# Mutational analysis of a minibinder against an ABM domain-containing protein

The target was an ABM domain-containing protein.

Target sequence: MTIAGVSPGSGSQARSEQSNGGLPMKHYAMSTRTISDAINTSGLLVVAQWEAKEGEADKVAAILDSFLPEAQKDPGTKLFLIGRGKDNPAQFLFYELFQDEAAFKAHAESAYFKTYIAEQALPLLAKRERTQYTLL

Starting binder: GEEVMEEVEEAIADLIKDVKDEEEFEAAQDEFEDFLKEAKKKHGLSEETLSEFRRLFSRKIYEHAVENGKVDQIFT

The two are predicted to dock like this:
């Protein structure tokens, strides 16, 4: 599975310039081919936000630990990230990139979505929001 | 028991049959929570049993959503 990433930003070379009396220079060169190609092939971006019910946040996190590998290996998934709120650990952010709407539909109708999201996670949530975006 | 399970399944079926979107799903969840409060009193149910019934409710509404092509509208 190819992982989507950021567009290439720096075409500049690594500049390692050192003088006999100066500080070493650090330069970064990043591979632009894999990340840029994955993002620029378009796709459906889904951003979701959850808040767990009081006392349920660790259970939600545990369910999502089981869910995430299944979503990431789904052939229609280009990128699937889940973050847990740093200041409020009951909050979760989903950043999901699918090949297209059909891929998203297959994800939502999958056995792993039914088991982990529909049956186990949703009953533990106080709030959920979701917004879809066409990837530019 | 079997009697409780039949009561729960019937309540679920009644609550989910007309759900078409997220707002109706949330309303059905609230009504199901009220049902569970009464069932807990009536039958002396444990919190673990209530959790199982909540998972059953979610599974049944998900199956309903798939059958009606409403997964996106209900499970956002």
């Amino acid at each position: 599975m190819t992982i989507a990433g950021v567009s290439p930003g720096s075409g500049s070379q690594a500049r390692s310039e050192q003088s006999n009396g100066g500080l070493p220079m650090k330069h970064y060169a990043m591979s632009t081919r894999t990340i840029s190609d994955a993002i620029n092939t378009s796709g459906l971006l889904v951003v979701a936000q959850w808040e767990a019910k009081e006392g349920e946040a660790d259970k939600v996190a545990a369910i999502l630990d089981s869910f995430l590998p299944e979503a990431q290996k789904d052939p229609g998934t280009k990128l699937f990230l889940i973050g847990r709120g740093k200041d409020n650990p009951a909050q979760f952010l989903f950043y999901e990139l699918f090949q297209d709407e059909a891929a998203f539909k297959a994800h939502a109708e999958s056995a792993y979505f039914k088991t982990y999201i529909a049956e186990q996670a949703l009953p533990l949530l106080a709030k959920r929001e979701r917004t879809q975006y066409t990837l530019l | 028991g079997e009697e409780v399970m039949e009561e729960v399944e019937e309540a679920i079926a009644d609550l989910i049959k007309d759900v078409k979107d997220e707002e109706e799903f949330e309303a059905a969840q609230d009504e199901f929570e009220d049902f569970l409060k009464e069932a807990k009193k009536k039958h002396g149910l444990s919190e673990e049993t209530l959790s199982e019934f909540r998972r059953l409710f979610s599974r049944k509404i998900y199956e309903h959503a798939v059958e009606n092509g409403k997964v996106d509208q209900i499970f956002t």

All structures and binding effects described here were predicted by computation, and none was measured experimentally.

## Round 1

The predicted effect of p.Glu33Ser + p.Ser58Gly + p.Tyr62Phe on the binder's affinity was detrimental. On binder helix 3, Phe62 still lay against target Phe113, Lys114 and Ala118, but lacked tyrosine's hydroxyl and lost the hydrogen bond to the target's Ala108 backbone, a plausible cost. Gly58 gave up contact with target Pro123, and Ser33 made no lasting contact.

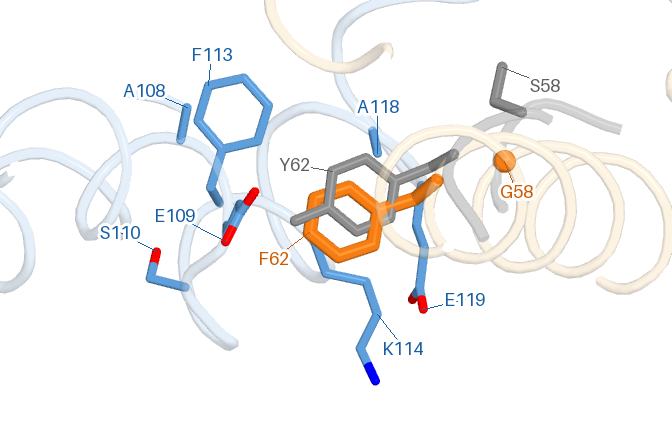
Binder mutations p.Tyr62Phe and p.Ser58Gly near target Ala108, Phe113 and Ala118, with old side chains gray, new ones orange and target residues blue. Each close-up shows one of several predicted models, with close polar atoms joined by dashes; the description keeps to bonds found in a majority of the models.

## Round 2

For p.Ser58Gly + p.Tyr62Trp + p.Val71Ala, predicted affinity rose above that of the starting design. Tryptophan combines a broad ring with a hydrogen-bond donor: Trp62 kept the bond to target Ala108 and added packing against target Glu109. The smaller Ala71, on helix 4, still met target Ala108, while binder Gly69 gained a backbone hydrogen bond to target Lys105. Binder Arg54 now covered target Pro123, which Gly58 had left. No mutation could be credited alone, and all three were carried forward as the current lead.

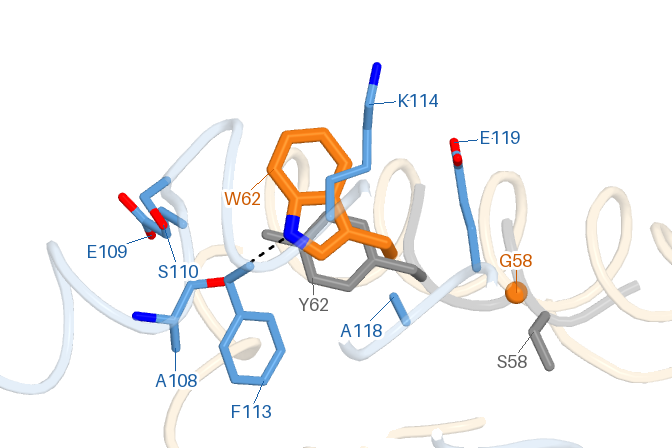
Mutations p.Tyr62Trp and p.Ser58Gly near target Ala108, Glu109 and Lys114.

## Round 3

Prediction placed p.Gly58Arg + p.Arg59His + p.Phe75Arg far below the current lead. No reliable pose emerged, so the new contacts were unknown. Binder Arg59 had rested against target Glu119, and Phe75 against target Phe113 and Leu122; a charge on that hydrophobic patch may have been costly.

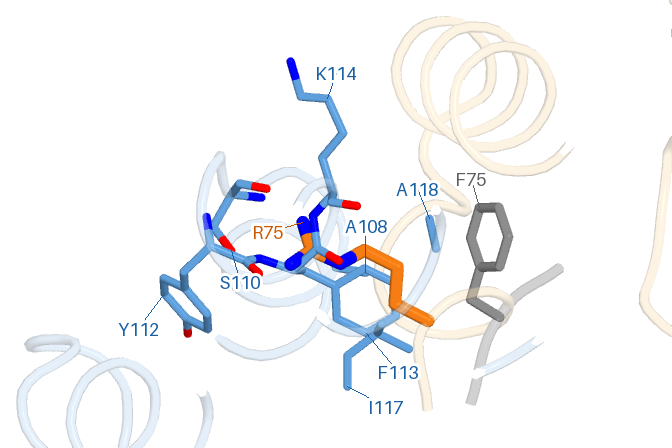
Mutation p.Phe75Arg, overlaid on the earlier pose, near target Phe113, Ile117 and Ala118.

## Round 4

Given p.Phe25Asn + p.Glu33Asp, binding was expected to be greatly diminished, and again the complex could not be modelled with confidence. On helix 2, Phe25 had covered target Leu122 and Arg128, and Glu33 had formed a salt bridge with target Lys53. The shorter replacements may have reached neither site.

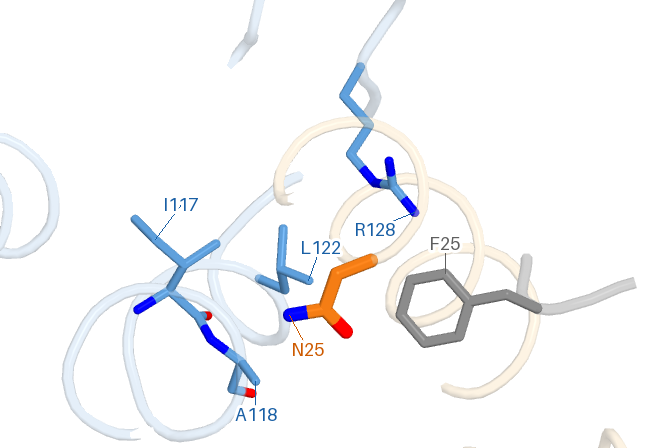
Mutation p.Phe25Asn, overlaid on the earlier pose, near target Leu122 and Arg128.

## Round 5

In the modelled complex, p.Glu22Ser + p.Ala27Arg + p.Asp72Ala bound about as favorably as the current lead, which was retained. Ser22 and Ala72 surrendered salt bridges to target Arg128 and Lys105, respectively, suggesting that neither was essential. Ala72 stayed against target Phe104, and binder position 27 remained outside the interface.

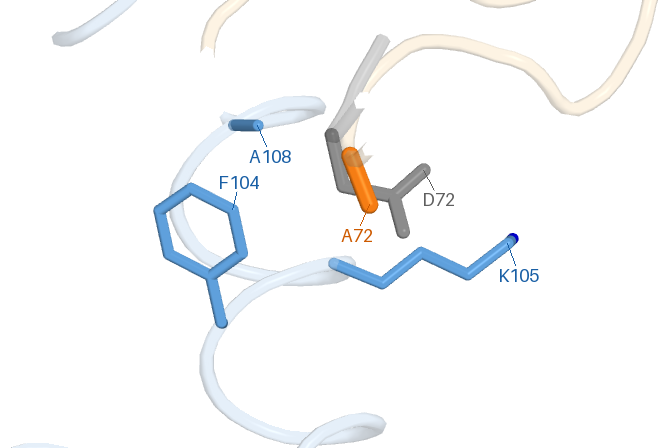
Mutation p.Asp72Ala beside target Phe104 and Lys105.

## Round 6

Under p.Glu22Leu + p.Ile74Leu + p.Phe75Tyr, predicted affinity held roughly steady, and the lead was unchanged. Tyr75 preserved the ring's packing against target Phe113 and Leu122. Leu74, like isoleucine, only grazed target Arg128, and Leu22 lost the salt bridge to that residue without evident penalty.

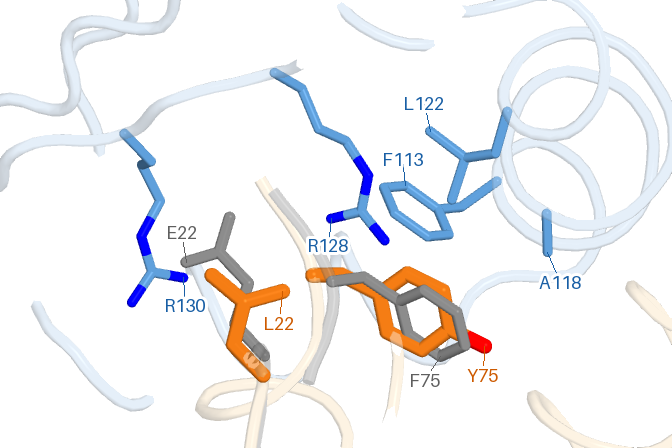
Mutations p.Phe75Tyr and p.Glu22Leu near target Phe113, Leu122 and Arg128.

## Round 7

The computed effect of p.Lys70Ile + p.Ala71Arg on affinity was strongly detrimental. Arg71 gained a salt bridge to target Glu109, but Ile70 lost a faint contact with target Lys105, binder Gly69 lost its bond there, and binder Asp72 left target Phe104. The long arginine may have prevented helix 4 from seating closely.

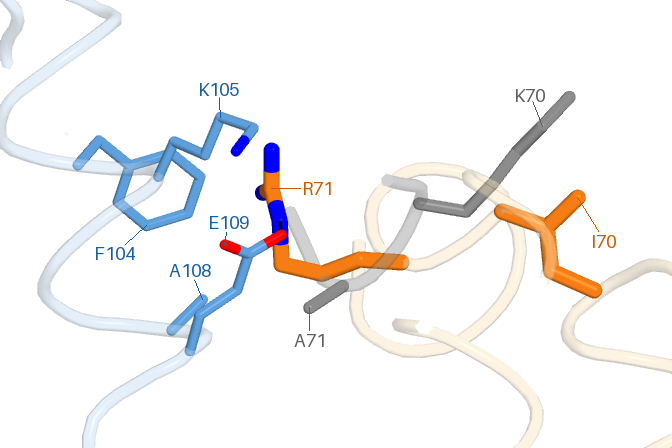
Mutations p.Ala71Arg and p.Lys70Ile near target Lys105, Ala108 and Glu109.

## Round 8

For p.Arg59Tyr + p.Val66Leu + p.Asp72Leu, predicted affinity fell sharply. Tyr59 added contact with target Lys114, and Leu66 stayed against target Glu109. Leu72 reached target Glu101 but lost the salt bridge to target Lys105, while binder Ala71 parted from target Ala108. Since that bridge had seemed dispensable in round 5, added bulk was a likelier cause.

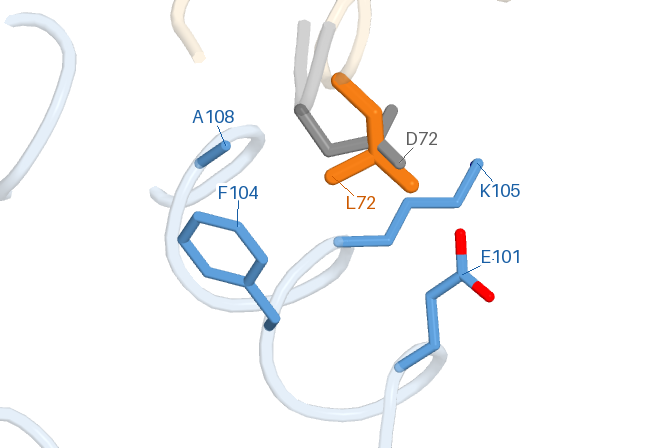
Mutation p.Asp72Leu beside target Glu101, Phe104 and Lys105.

## Round 9

Modelling ranked p.Phe25Gln + p.Ala71Phe far below the current lead. Gln25 exchanged packing on target Leu122 and Arg128 for a hydrogen bond to the latter. Phe71 reached target Phe104 and Phe113, but binder Gly69 and Asp72 lost their hold on target Lys105. Lost hydrophobic cover, crowding at helix 4, or both could have been responsible.

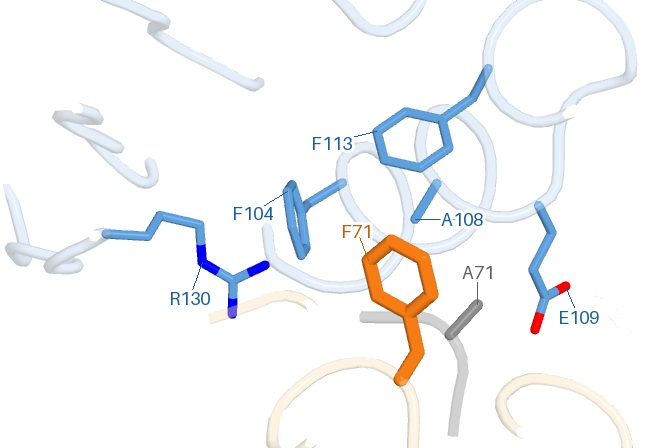
Mutation p.Ala71Phe among target Phe104, Ala108 and Phe113.

## Round 10

With p.Arg59Asn + p.Trp62Tyr, much weaker binding was expected. Asn59 hydrogen-bonded to target Glu119, and Tyr62 to the target backbone from Ala108 to Ser110. However, binder Phe25 left target Arg128 and binder Ala71 left target Ala108, so the new polar contacts may have come at the expense of overall fit.

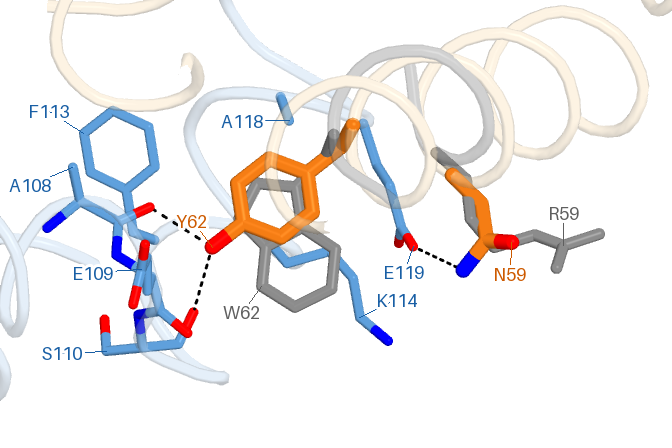
Mutations p.Trp62Tyr and p.Arg59Asn near target Ala108, Ser110 and Glu119.

## Round 11

In the predicted complex, p.Phe25Met + p.Arg55Glu + p.Ala71Gln bound less favorably than the current lead. Met25 retained target Leu122 but not Arg128, and Glu55 brought a like charge close to target Glu119. Gln71 hydrogen-bonded to target Glu109, yet enlarging this position again coincided with loss of binder Gly69's backbone bond.

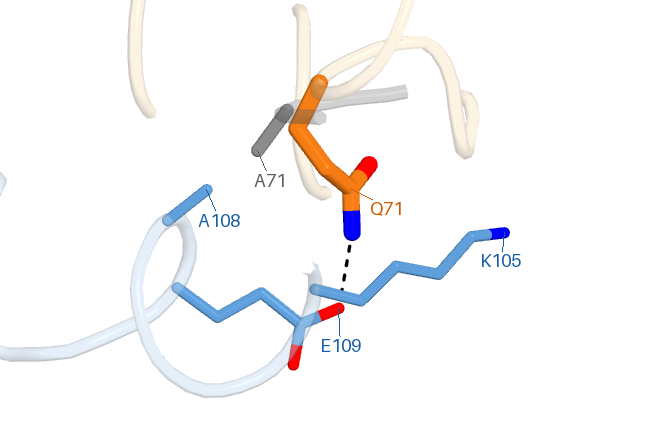
Mutation p.Ala71Gln beside target Lys105, Ala108 and Glu109.

## Round 12

Under p.Glu26Val + p.Lys70Tyr, computed affinity went down. The original side chains had only brushed target Arg128 and Lys105, respectively, and neither replacement engaged the target. Binder Ala71 lost contact with target Ala108, but these modest changes did not clearly explain the decline.

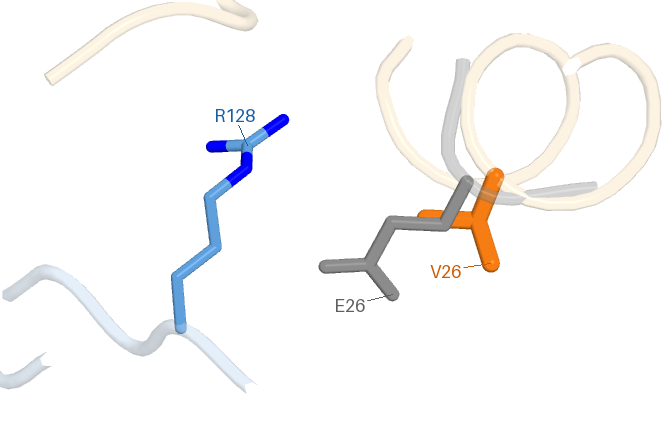
Mutation p.Glu26Val near target Arg128.

## Round 13

The expected effect of p.Ala71His + p.Asp72Pro on affinity was severely detrimental. His71 only skimmed target Ala108 and Glu109, and Pro72 lost contact with target Phe104 and Lys105. Proline lacks a backbone amide hydrogen and may have distorted helix 4, compounding the bulk of histidine.

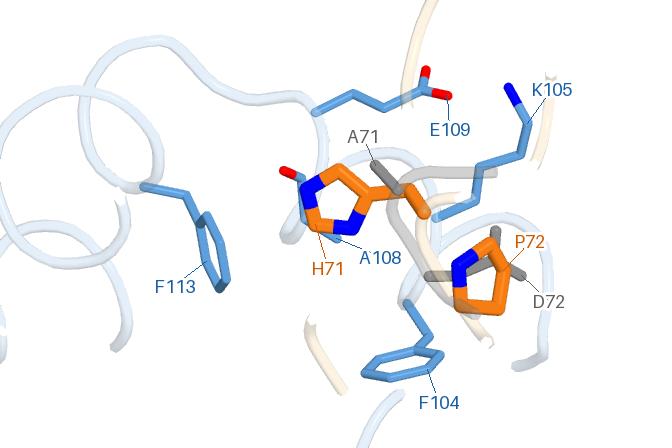
Mutations p.Asp72Pro and p.Ala71His near target Phe104, Lys105 and Ala108.

## Round 14

For p.Trp62Tyr + p.Val66Arg, modelled affinity fell relative to the current lead. Both new residues hydrogen-bonded to the target's Glu109 backbone, but binder Ala71 lost target Ala108, and binder Phe75 its backbone bond to target Arg130. The resemblance to round 10 suggested that tryptophan better supported the placement of helix 4.

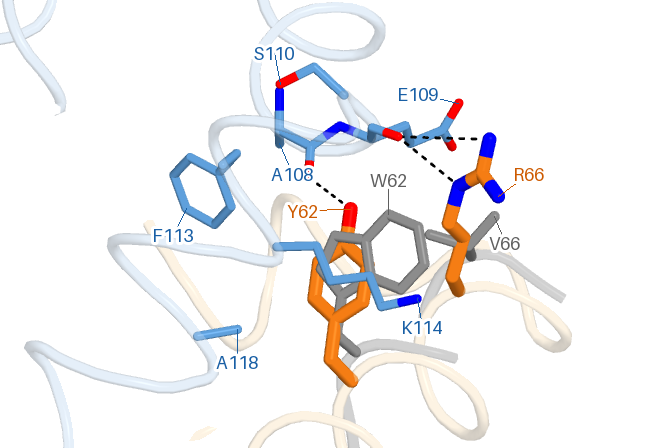
Mutations p.Trp62Tyr and p.Val66Arg near target Ala108, Glu109 and Phe113.

## Round 15

Prediction put p.Glu22Gly + p.Gly69His + p.Asp72Gly far below the current lead. His69, in the loop before helix 4, lost the backbone bond to target Lys105, while Gly22 and Gly72 retained only marginal contacts. Glycine accommodates turns but destabilizes helices, so removing it from a loop and placing it in helices may have unsettled the binder.

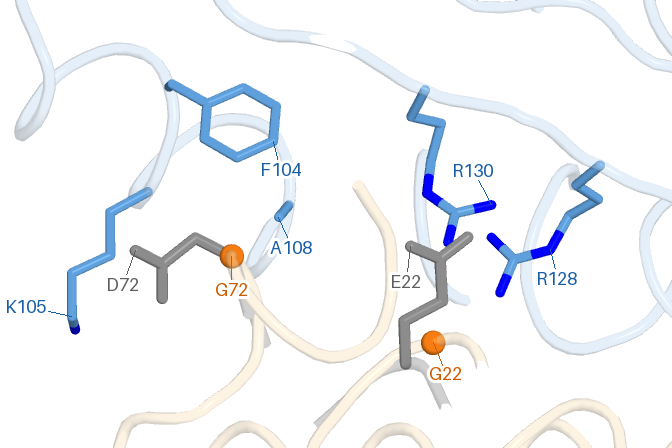
Mutations p.Asp72Gly and p.Glu22Gly near target Phe104, Lys105 and Arg128.

## Round 16

Given p.Asp30Arg + p.Phe75Leu, binding was expected to improve, and the variant became the current lead. Leu75 kept the hydrophobic contacts with target Phe113 and Leu122, while its backbone bond shifted from target Arg130 to Arg128. Binder Gln73 gained a backbone bond to target Arg130, Thr76 met target Phe104, and Glu26 formed a salt bridge with target Arg128. Leucine may have let the binder's tail settle against the target strand, although Arg30, which made no lasting contact, could have contributed indirectly.

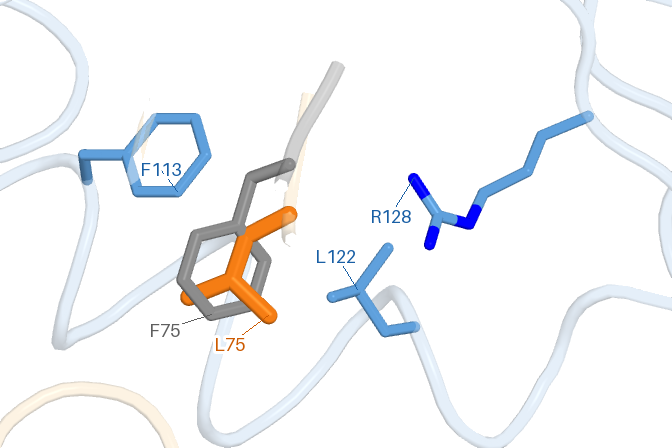
Mutation p.Phe75Leu beside target Phe113, Leu122 and Arg128.

## Round 17

In the computed complex, p.His64Tyr + p.Asp72Ala bound about as favorably as the current lead and was not carried forward. Binder position 64 stayed clear of the target. Ala72 kept target Phe104 and took over Gln73's backbone bond to target Arg130. As in round 5, binder positions 69 and 72 lost their bonds to target Lys105 at little apparent cost.

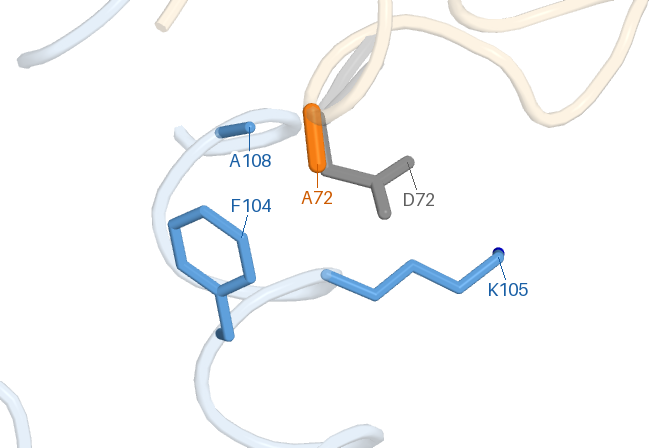
Mutation p.Asp72Ala beside target Phe104, Lys105 and Ala108.

## Final design and target preferences

The best design, from round 16, carried p.Asp30Arg + p.Ser58Gly + p.Tyr62Trp + p.Val71Ala + p.Phe75Leu. It was predicted to bind far better than the starting design, with a confidently modelled interface.

Final binder: GEEVMEEVEEAIADLIKDVKDEEEFEAAQREFEDFLKEAKKKHGLSEETLSEFRRLFGRKIWEHAVENGKADQILT

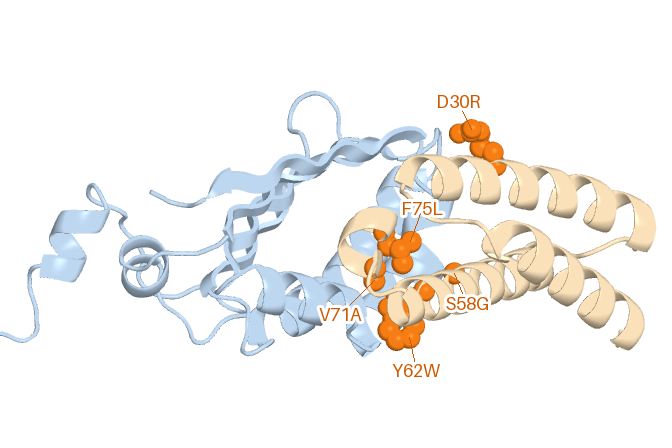
The final complex, with the target pale blue, the binder pale orange and side chains differing from the start as orange spheres.

Because mutations were always combined, preferences at single positions remained inferences. The predictions favored a large aromatic hydrogen-bond donor at binder position 62, preferably tryptophan, bonded to the target's Ala108 backbone, and a small alanine at 71 against the same residue. They also favored hydrophobic cover of target Leu122 by phenylalanine at 25 and leucine at 75, with the backbone of binder residues 73 to 76 bonded to target Arg128 and Arg130.

Binder position 72 accepted aspartate or alanine, and the salt bridges from 22 and 72 appeared optional. Arginines at 55 and 59 were best kept facing target Glu119, and glycine at 69 in the loop. The predictions disfavored bulk at 71, leucine, proline or glycine at 72, polar residues at 25 and charge at 75. New hydrogen bonds or salt bridges did not appear to compensate for disturbed packing.